Biochemist: The target is a cysteine-rich CPCC domain-containing protein, or possibly one domain of it: MREQRDGARATCPCCAYPTINGRAACEICALCGWEDDGQDDPEFAPGALRDPDAVAGGPNHDYSLTEARENYAAYTTMYRPTDRDFEHERAQSNVKRAIAAAYDRSVEGDATFAEADAEARALMDDLE

The starting design is a 64-residue minibinder: QLSDEHIFEQVVRIAKRSSHRERAVERAERFLKVNNVDDPDLKREAFELLEEAIKRVERKRARQ

Here is the predicted structure of the unmutated complex.
């Protein structure tokens, strides 16, 4: 679900957190690693309806959004265990959970979005 | 149109989130192209920042 901005954020289609600043700008989600080229959204990928099972061959190479979502749920990264990026991204899981928890507090009403986003962005600086 | 600050922030993030230099360069080139960053001075500054960030990341990883 698209997060309403309080600081011009958009929701990553893979992890569903407000980690990017706009859709289809090839920003890389700090949590899951998905590079948002808009491949999941007909508005941004004219000429065909795309489904989350499709593999578009763009910046996310041979990943579908469905597979990326499954990997994020299992490993806190969009990547397969066999991917060159997996171990590096997997090693960051504790920081990534803290980022997600910061945003979750806003959803739960325990913090404002501005407070959660500031905390999450500071934690993103700890990612390596 | 993206601000210079936003562009520089994203370029640093690309360096930090890429497992190797070639990946970081590819991602930065795509990011700048998709966002219509055409000013040659701004592009030069972005790539200088990218290189500086990549080197910093590489040094940090070499210590670990």

Where do they meet?

Structural biologist: The target offers strand residues Cys26, Glu27, Ile28 and Glu35, loop residues including His61, Tyr79 and Arg84, and helical residues including Asp85, His88 and Glu89. All three binder helices reach this site, largely through arginines. Every structure and outcome here is a computed prediction, with no laboratory measurement behind it.

Biochemist: With the starting binder as the working design, what comes of p.Arg13Lys, p.Arg17Lys and p.Asn35Val in the first round?

Structural biologist: The variant is predicted to bind worse. Binder Arg13 originally lies near the like charge of target Arg121, Arg17 forms a salt bridge with target Glu89, and Asn35 hydrogen-bonds to the target's Ala25 backbone. Lysines preserve charge, while valine's side chain cannot hydrogen-bond. The new complex is too uncertain to read, and no single mutation can be blamed.

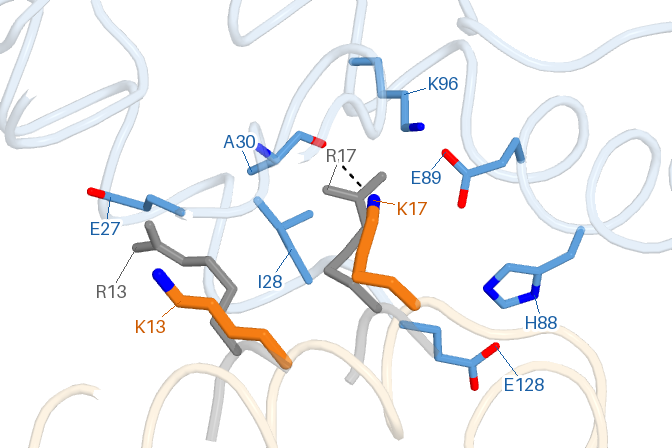
Binder p.Arg17Lys and p.Arg13Lys, with old side chains gray, new ones orange, and target residues including Ala30 and Glu89 blue. The close-ups each come from a single predicted structure, whose polar contacts are dashed; only those that persist from model to model count as bonds in the text.

Biochemist: What about p.Asn35Phe alone?

Structural biologist: It is far inferior by the score. Phenylalanine cannot supply the hydrogen bond from helix 2 to the target's Ala25 backbone. A small polar group probably fits better, though the variant has no reliable placement.

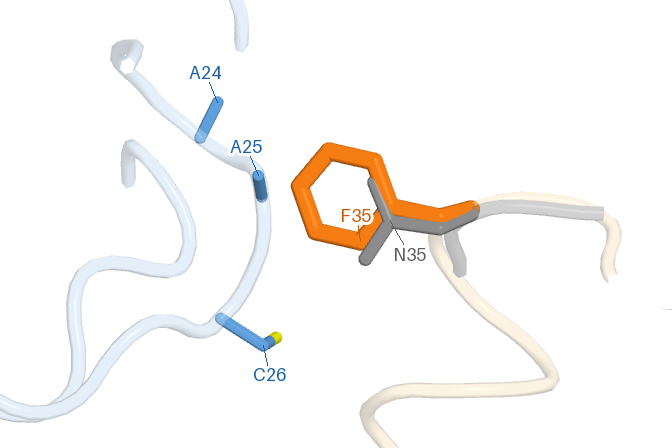
Binder p.Asn35Phe, overlaid on the earlier pose, with target Ala24, Ala25 and Cys26.

Biochemist: And p.Ile14Leu, p.Arg30Val and p.Lys60Asn together?

Structural biologist: They are predicted to diminish binding greatly. In the working design, Ile14 grazes target Ile28, Arg30 rests against target Cys26 and Pro59 while pairing with Glu35, and Lys60 pairs with target Glu128. Removing those positive charges may be costly, but the new arrangement is unresolved.

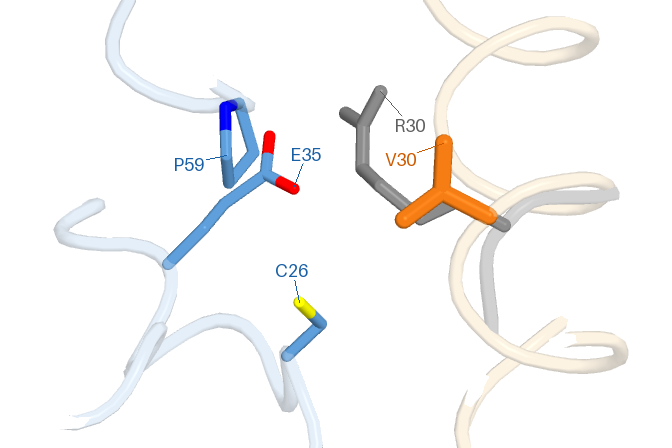
Binder p.Arg30Val with target Cys26, Glu35 and Pro59.

Biochemist: How does p.Arg61Asp fare in helix 3?

Structural biologist: Predicted binding is weaker. The arginine hydrogen-bonds to target His88 and the Glu128 backbone. Aspartate is shorter and cannot donate such bonds, a plausible cause, although its own contacts are uncertain.

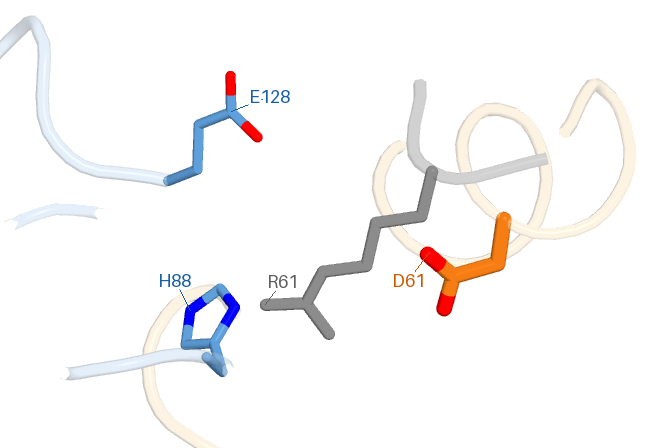
Binder p.Arg61Asp with target His88 and Glu128.

Biochemist: What does p.Gln10Arg do in helix 1?

Structural biologist: That design is inferior by the score. The glutamine lies against target Glu27, so arginine might seem a natural partner, yet no dependable complex emerges. A nearby opposite charge is apparently not enough.

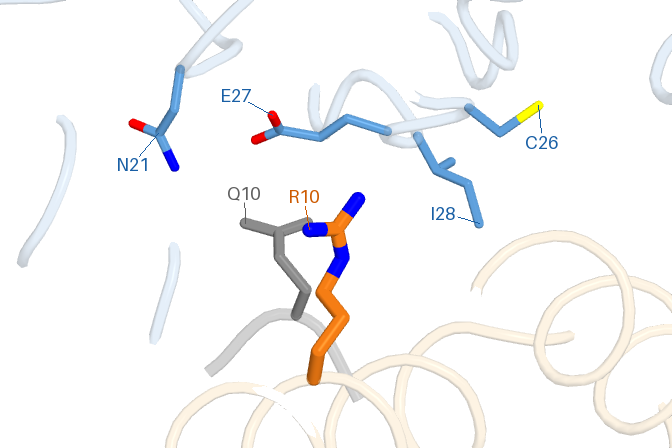
Binder p.Gln10Arg with target Asn21, Cys26, Glu27 and Ile28.

Biochemist: And reversing a charge with p.Arg17Glu?

Structural biologist: It is predicted to bind worse. The arginine hydrogen-bonds to the target backbone at Cys29 and Ala30 and pairs with target Glu89. Glutamate could repel that acid, though the modelling cannot place it with confidence.

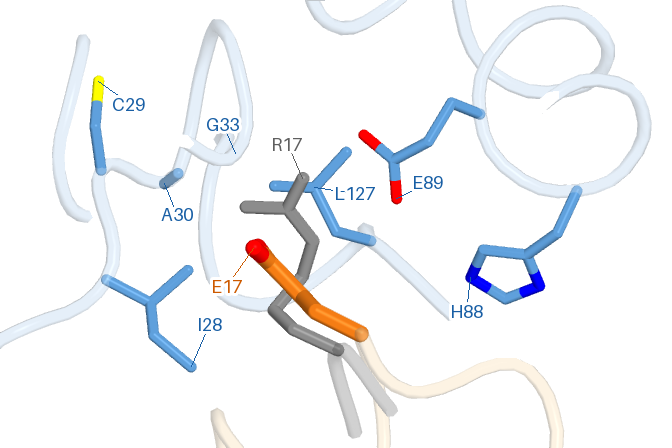
Binder p.Arg17Glu with target Cys29, Ala30 and Glu89.

Biochemist: What follows from p.Arg13Gln, p.Arg27Lys and p.Arg61Phe?

Structural biologist: Much weaker binding is predicted. Binder Arg27, in helix 2, leans on target Ile28, pairs with Glu35 and hydrogen-bonds to Tyr79. Lysine may not reproduce that network, and phenylalanine cannot make binder Arg61's hydrogen bonds. Glutamine removes a like charge near target Arg121, but the effects are inseparable and the docking unclear. The starting sequence remains the working design.

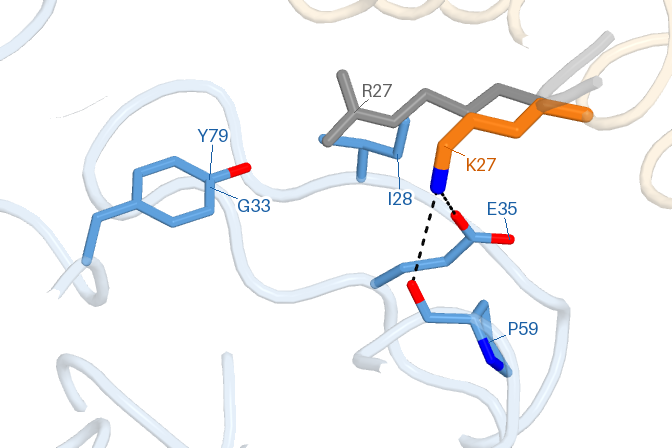
Binder p.Arg27Lys with target Ile28, Glu35 and Tyr79.

Biochemist: How about p.Arg13Leu, p.Ser19Asp and p.Lys60Arg?

Structural biologist: This combination is predicted to bind more tightly, and it becomes the working design. Binder Leu13 settles on target Ile28 and Ala30, replacing a likely repulsion with nonpolar contact. In the binder's loop, position 19 trades a hydrogen bond to target Asp85 for one to His61, plus a salt bridge and a backbone hydrogen bond with target Arg84. Binder position 60 leaves target Glu128 to pair with Asp85 and lie against His88.

The whole binder also shifts: Gln10 gains a hydrogen bond to the target's Ile28 backbone, while Arg17 loses its bond to target Cys29. Credit belongs to the set.

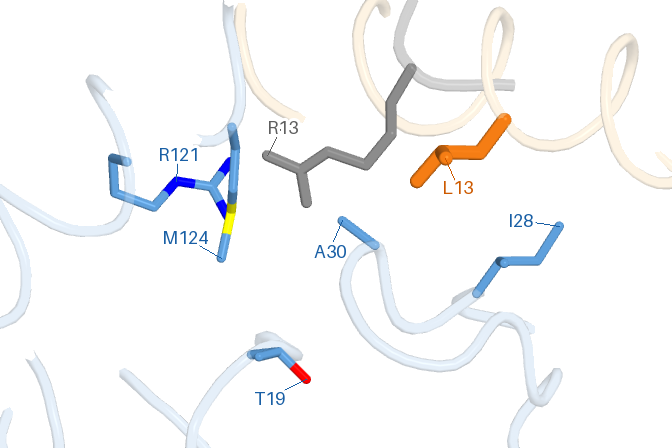
Binder p.Arg13Leu with target Ile28, Ala30 and Arg121.

Biochemist: On that background, what do p.Leu2Met, p.Asp19His and p.Arg60Val give?

Structural biologist: A design far inferior by the score. Binder Leu2 touches target Asn21 beforehand, while Asp19 and Arg60 pair with target Arg84 and Asp85, respectively. Losing those charge pairs could explain it, but there is no trustworthy new structure to check.

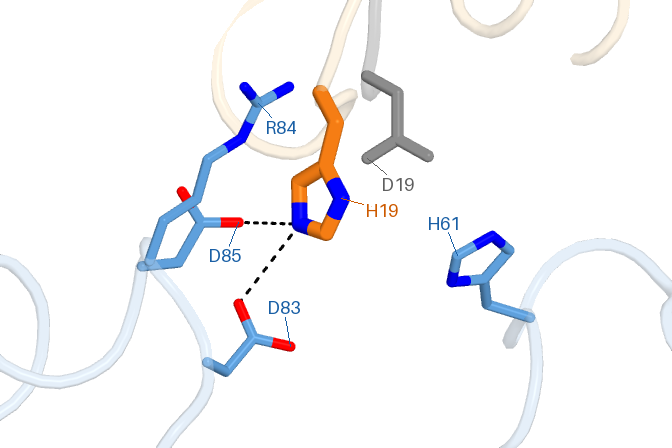
Binder p.Asp19His with target His61, Arg84 and Asp85.

Biochemist: What happens with p.Arg23Tyr in helix 2?

Structural biologist: Predicted binding is essentially unchanged, so the working design keeps arginine. Both side chains hydrogen-bond to the target's Gly58 backbone. The ring adds contact with target Pro59 and His61, perhaps offset by binder Asp19 now lying near the like charge of target Asp85.

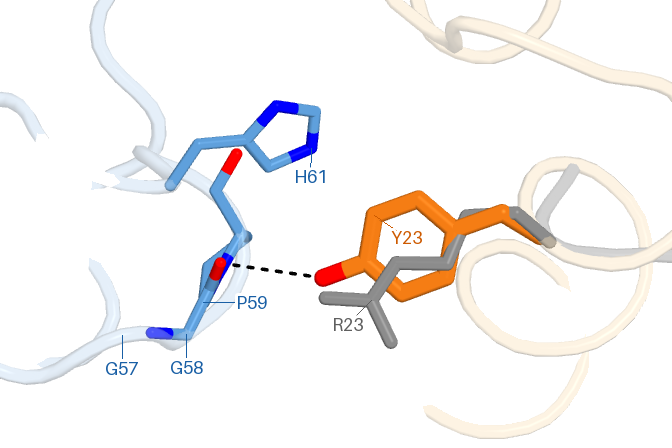
Binder p.Arg23Tyr with target Gly58, Pro59 and His61.

Biochemist: And p.Arg60Gln?

Structural biologist: This mutation is predicted to diminish binding. Arginine engages target Asp85 and His88, whereas glutamine finds no lasting partner. Neighbouring binder Arg61 also loses its bridge to target Asp85. Position 60 seems to need both reach and positive charge.

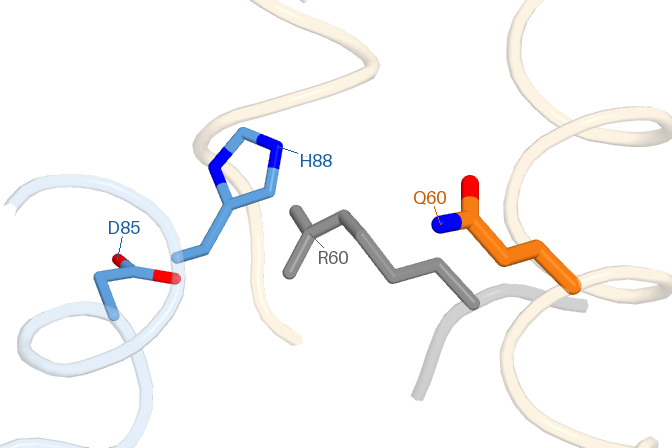
Binder p.Arg60Gln with target Asp85 and His88.

Biochemist: How does the round with p.Leu13Trp go?

Structural biologist: The variant is predicted to bind far worse. Tryptophan retains contact with target Ile28 and Ala30 and adds Leu127. However, binder Leu2 leaves target Asn21, and binder Glu9 loses its salt bridge to target Arg121. The bulky ring may disturb how helix 1 sits.

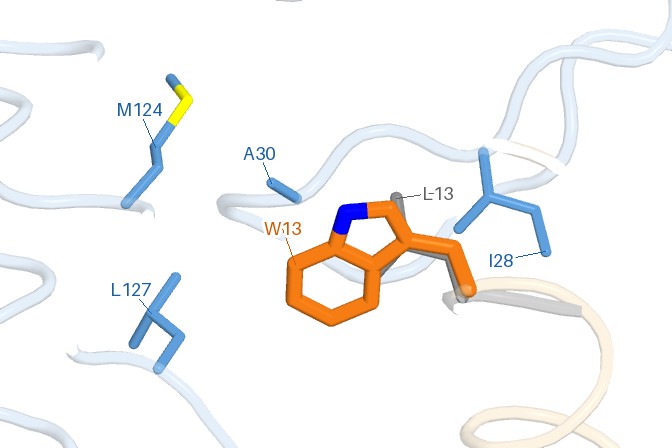
Binder p.Leu13Trp with target Ile28, Ala30 and Leu127.

Biochemist: What does p.Arg61Asp do in the current working design?

Structural biologist: It comes out inferior by the score. Here the arginine pairs with target Asp85 despite lying against positive Arg84. Aspartate pairs with target Arg84 instead, but binder Arg60 loses target His88 and binder Glu9 loses target Arg121. Those losses may outweigh the local charge match.

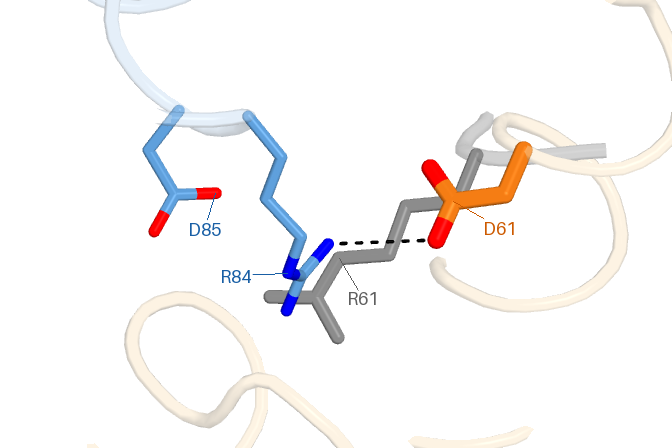
Binder p.Arg61Asp with target Arg84 and Asp85.

Biochemist: And p.Glu9Ala, p.Arg27Lys and p.Arg30Lys?

Structural biologist: Together they are predicted to diminish binding sharply. Both arginines form salt bridges with target Glu35, and lysine lacks their broad hydrogen-bonding tip. Alanine also removes the partner of target Arg121. Either loss could matter, and the variant's placement is uncertain.

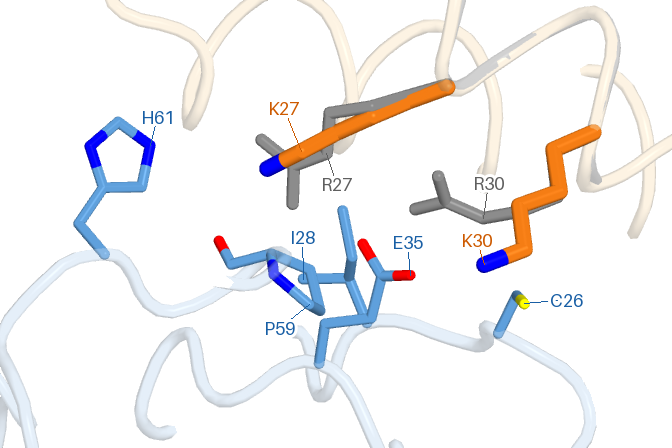
Binder p.Arg30Lys and p.Arg27Lys, overlaid on the earlier pose, with target Cys26, Ile28 and Glu35.

Biochemist: What about p.Glu9Leu by itself?

Structural biologist: It is predicted to bind much more weakly. The salt bridge to target Arg121 gives way to glancing contact with that residue and Met124. The binder shifts, and its Arg23 loses the bond to target Gly58, suggesting that the glutamate helps orient it.

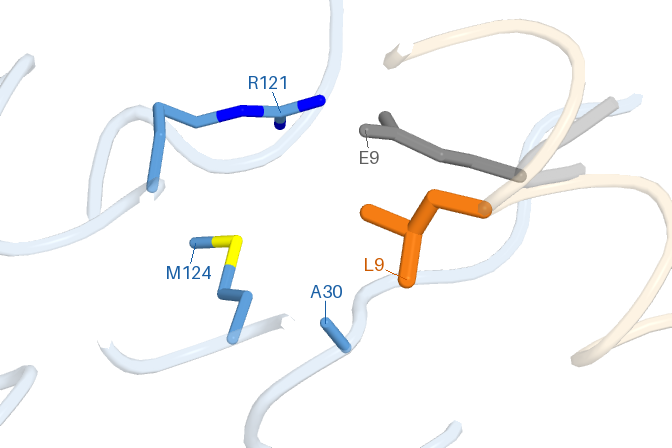
Binder p.Glu9Leu with target Ala30, Arg121 and Met124.

Biochemist: What is the result of p.Arg17Phe?

Structural biologist: It is predicted to boost binding greatly and joins the working design. Like the arginine, phenylalanine lies against target Ile28, Gly33 and Tyr79. It replaces the salt bridge to target Glu89 with packing and removes a positive charge near target Lys96. A neutral ring probably suits this partly nonpolar patch, flanked by both charges. The gain comes despite binder Leu2 and Glu9 losing target Asn21 and Arg121, so those losses alone cannot explain the earlier setbacks.

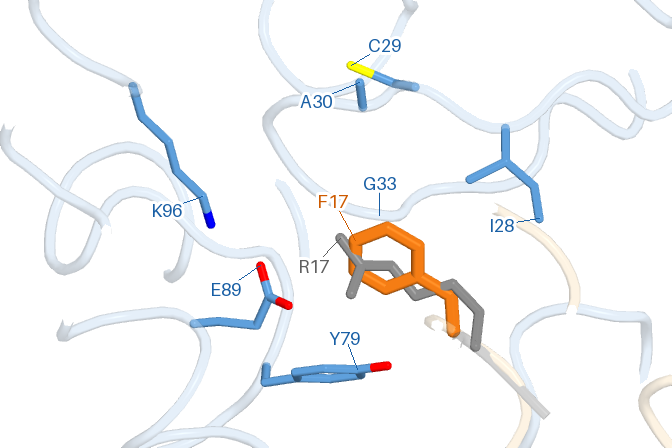
Binder p.Arg17Phe with target Ile28, Gly33, Tyr79, Glu89 and Lys96.

Biochemist: And p.Arg23Glu on top of that?

Structural biologist: It is superior by the score and is carried forward. Arginine here simply rests on target His61, while glutamate keeps that contact and adds a hydrogen bond, plausibly as an acceptor for the histidine. Binder Leu2 regains target Asn21, and binder Asp19 picks up its salt bridge with target Arg84.

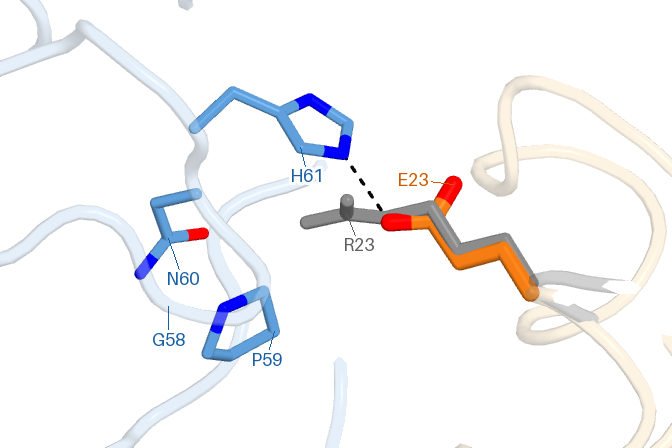
Binder p.Arg23Glu with target Gly58, Pro59 and His61.

Biochemist: Which design is best overall?

Structural biologist: The one carrying p.Arg13Leu, p.Arg17Phe, p.Ser19Asp, p.Arg23Glu and p.Lys60Arg: QLSDEHIFEQVVLIAKFSDHREEAVERAERFLKVNNVDDPDLKREAFELLEEAIKRVERRRARQ

It is predicted to bind far better than the start, with a confidently modelled interface.

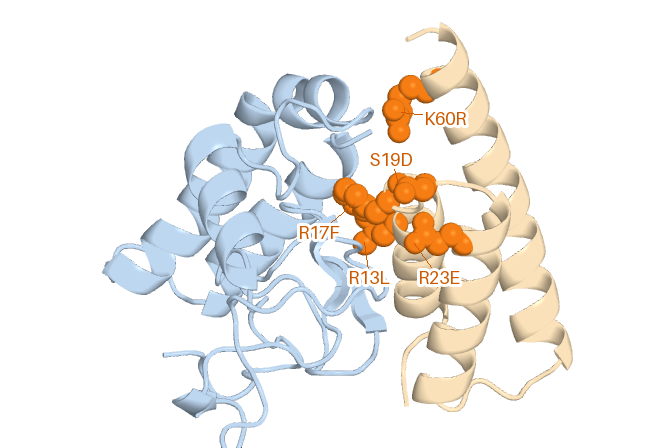
The final complex, with the target pale blue, the binder pale orange and side chains that differ from the start as orange spheres.

Biochemist: What does this target want from a binder?

Structural biologist: The predictions favor a nonpolar centre around target Ile28, covered by binder Leu13, Ile14 and Phe17, with the clearest evidence for the aromatic ring at 17. Around it they favor matched charges: binder Glu9 with target Arg121, binder Asp19 with target Arg84, binder Arg27 and Arg30 with target Glu35, and binder Arg60 and Arg61 with target Asp85. Hydrogen bonds complete the interface, from binder Glu23 to target His61 and from binder Gln10 and Asn35 to the target backbone.

On the binder, they disfavor leucine at 9, arginine at 10, tryptophan at 13, phenylalanine at 35, glutamine at 60, and acids at 17 or 61. Lysine at 27 or 30 is also suspect, though it appears only alongside other mutations.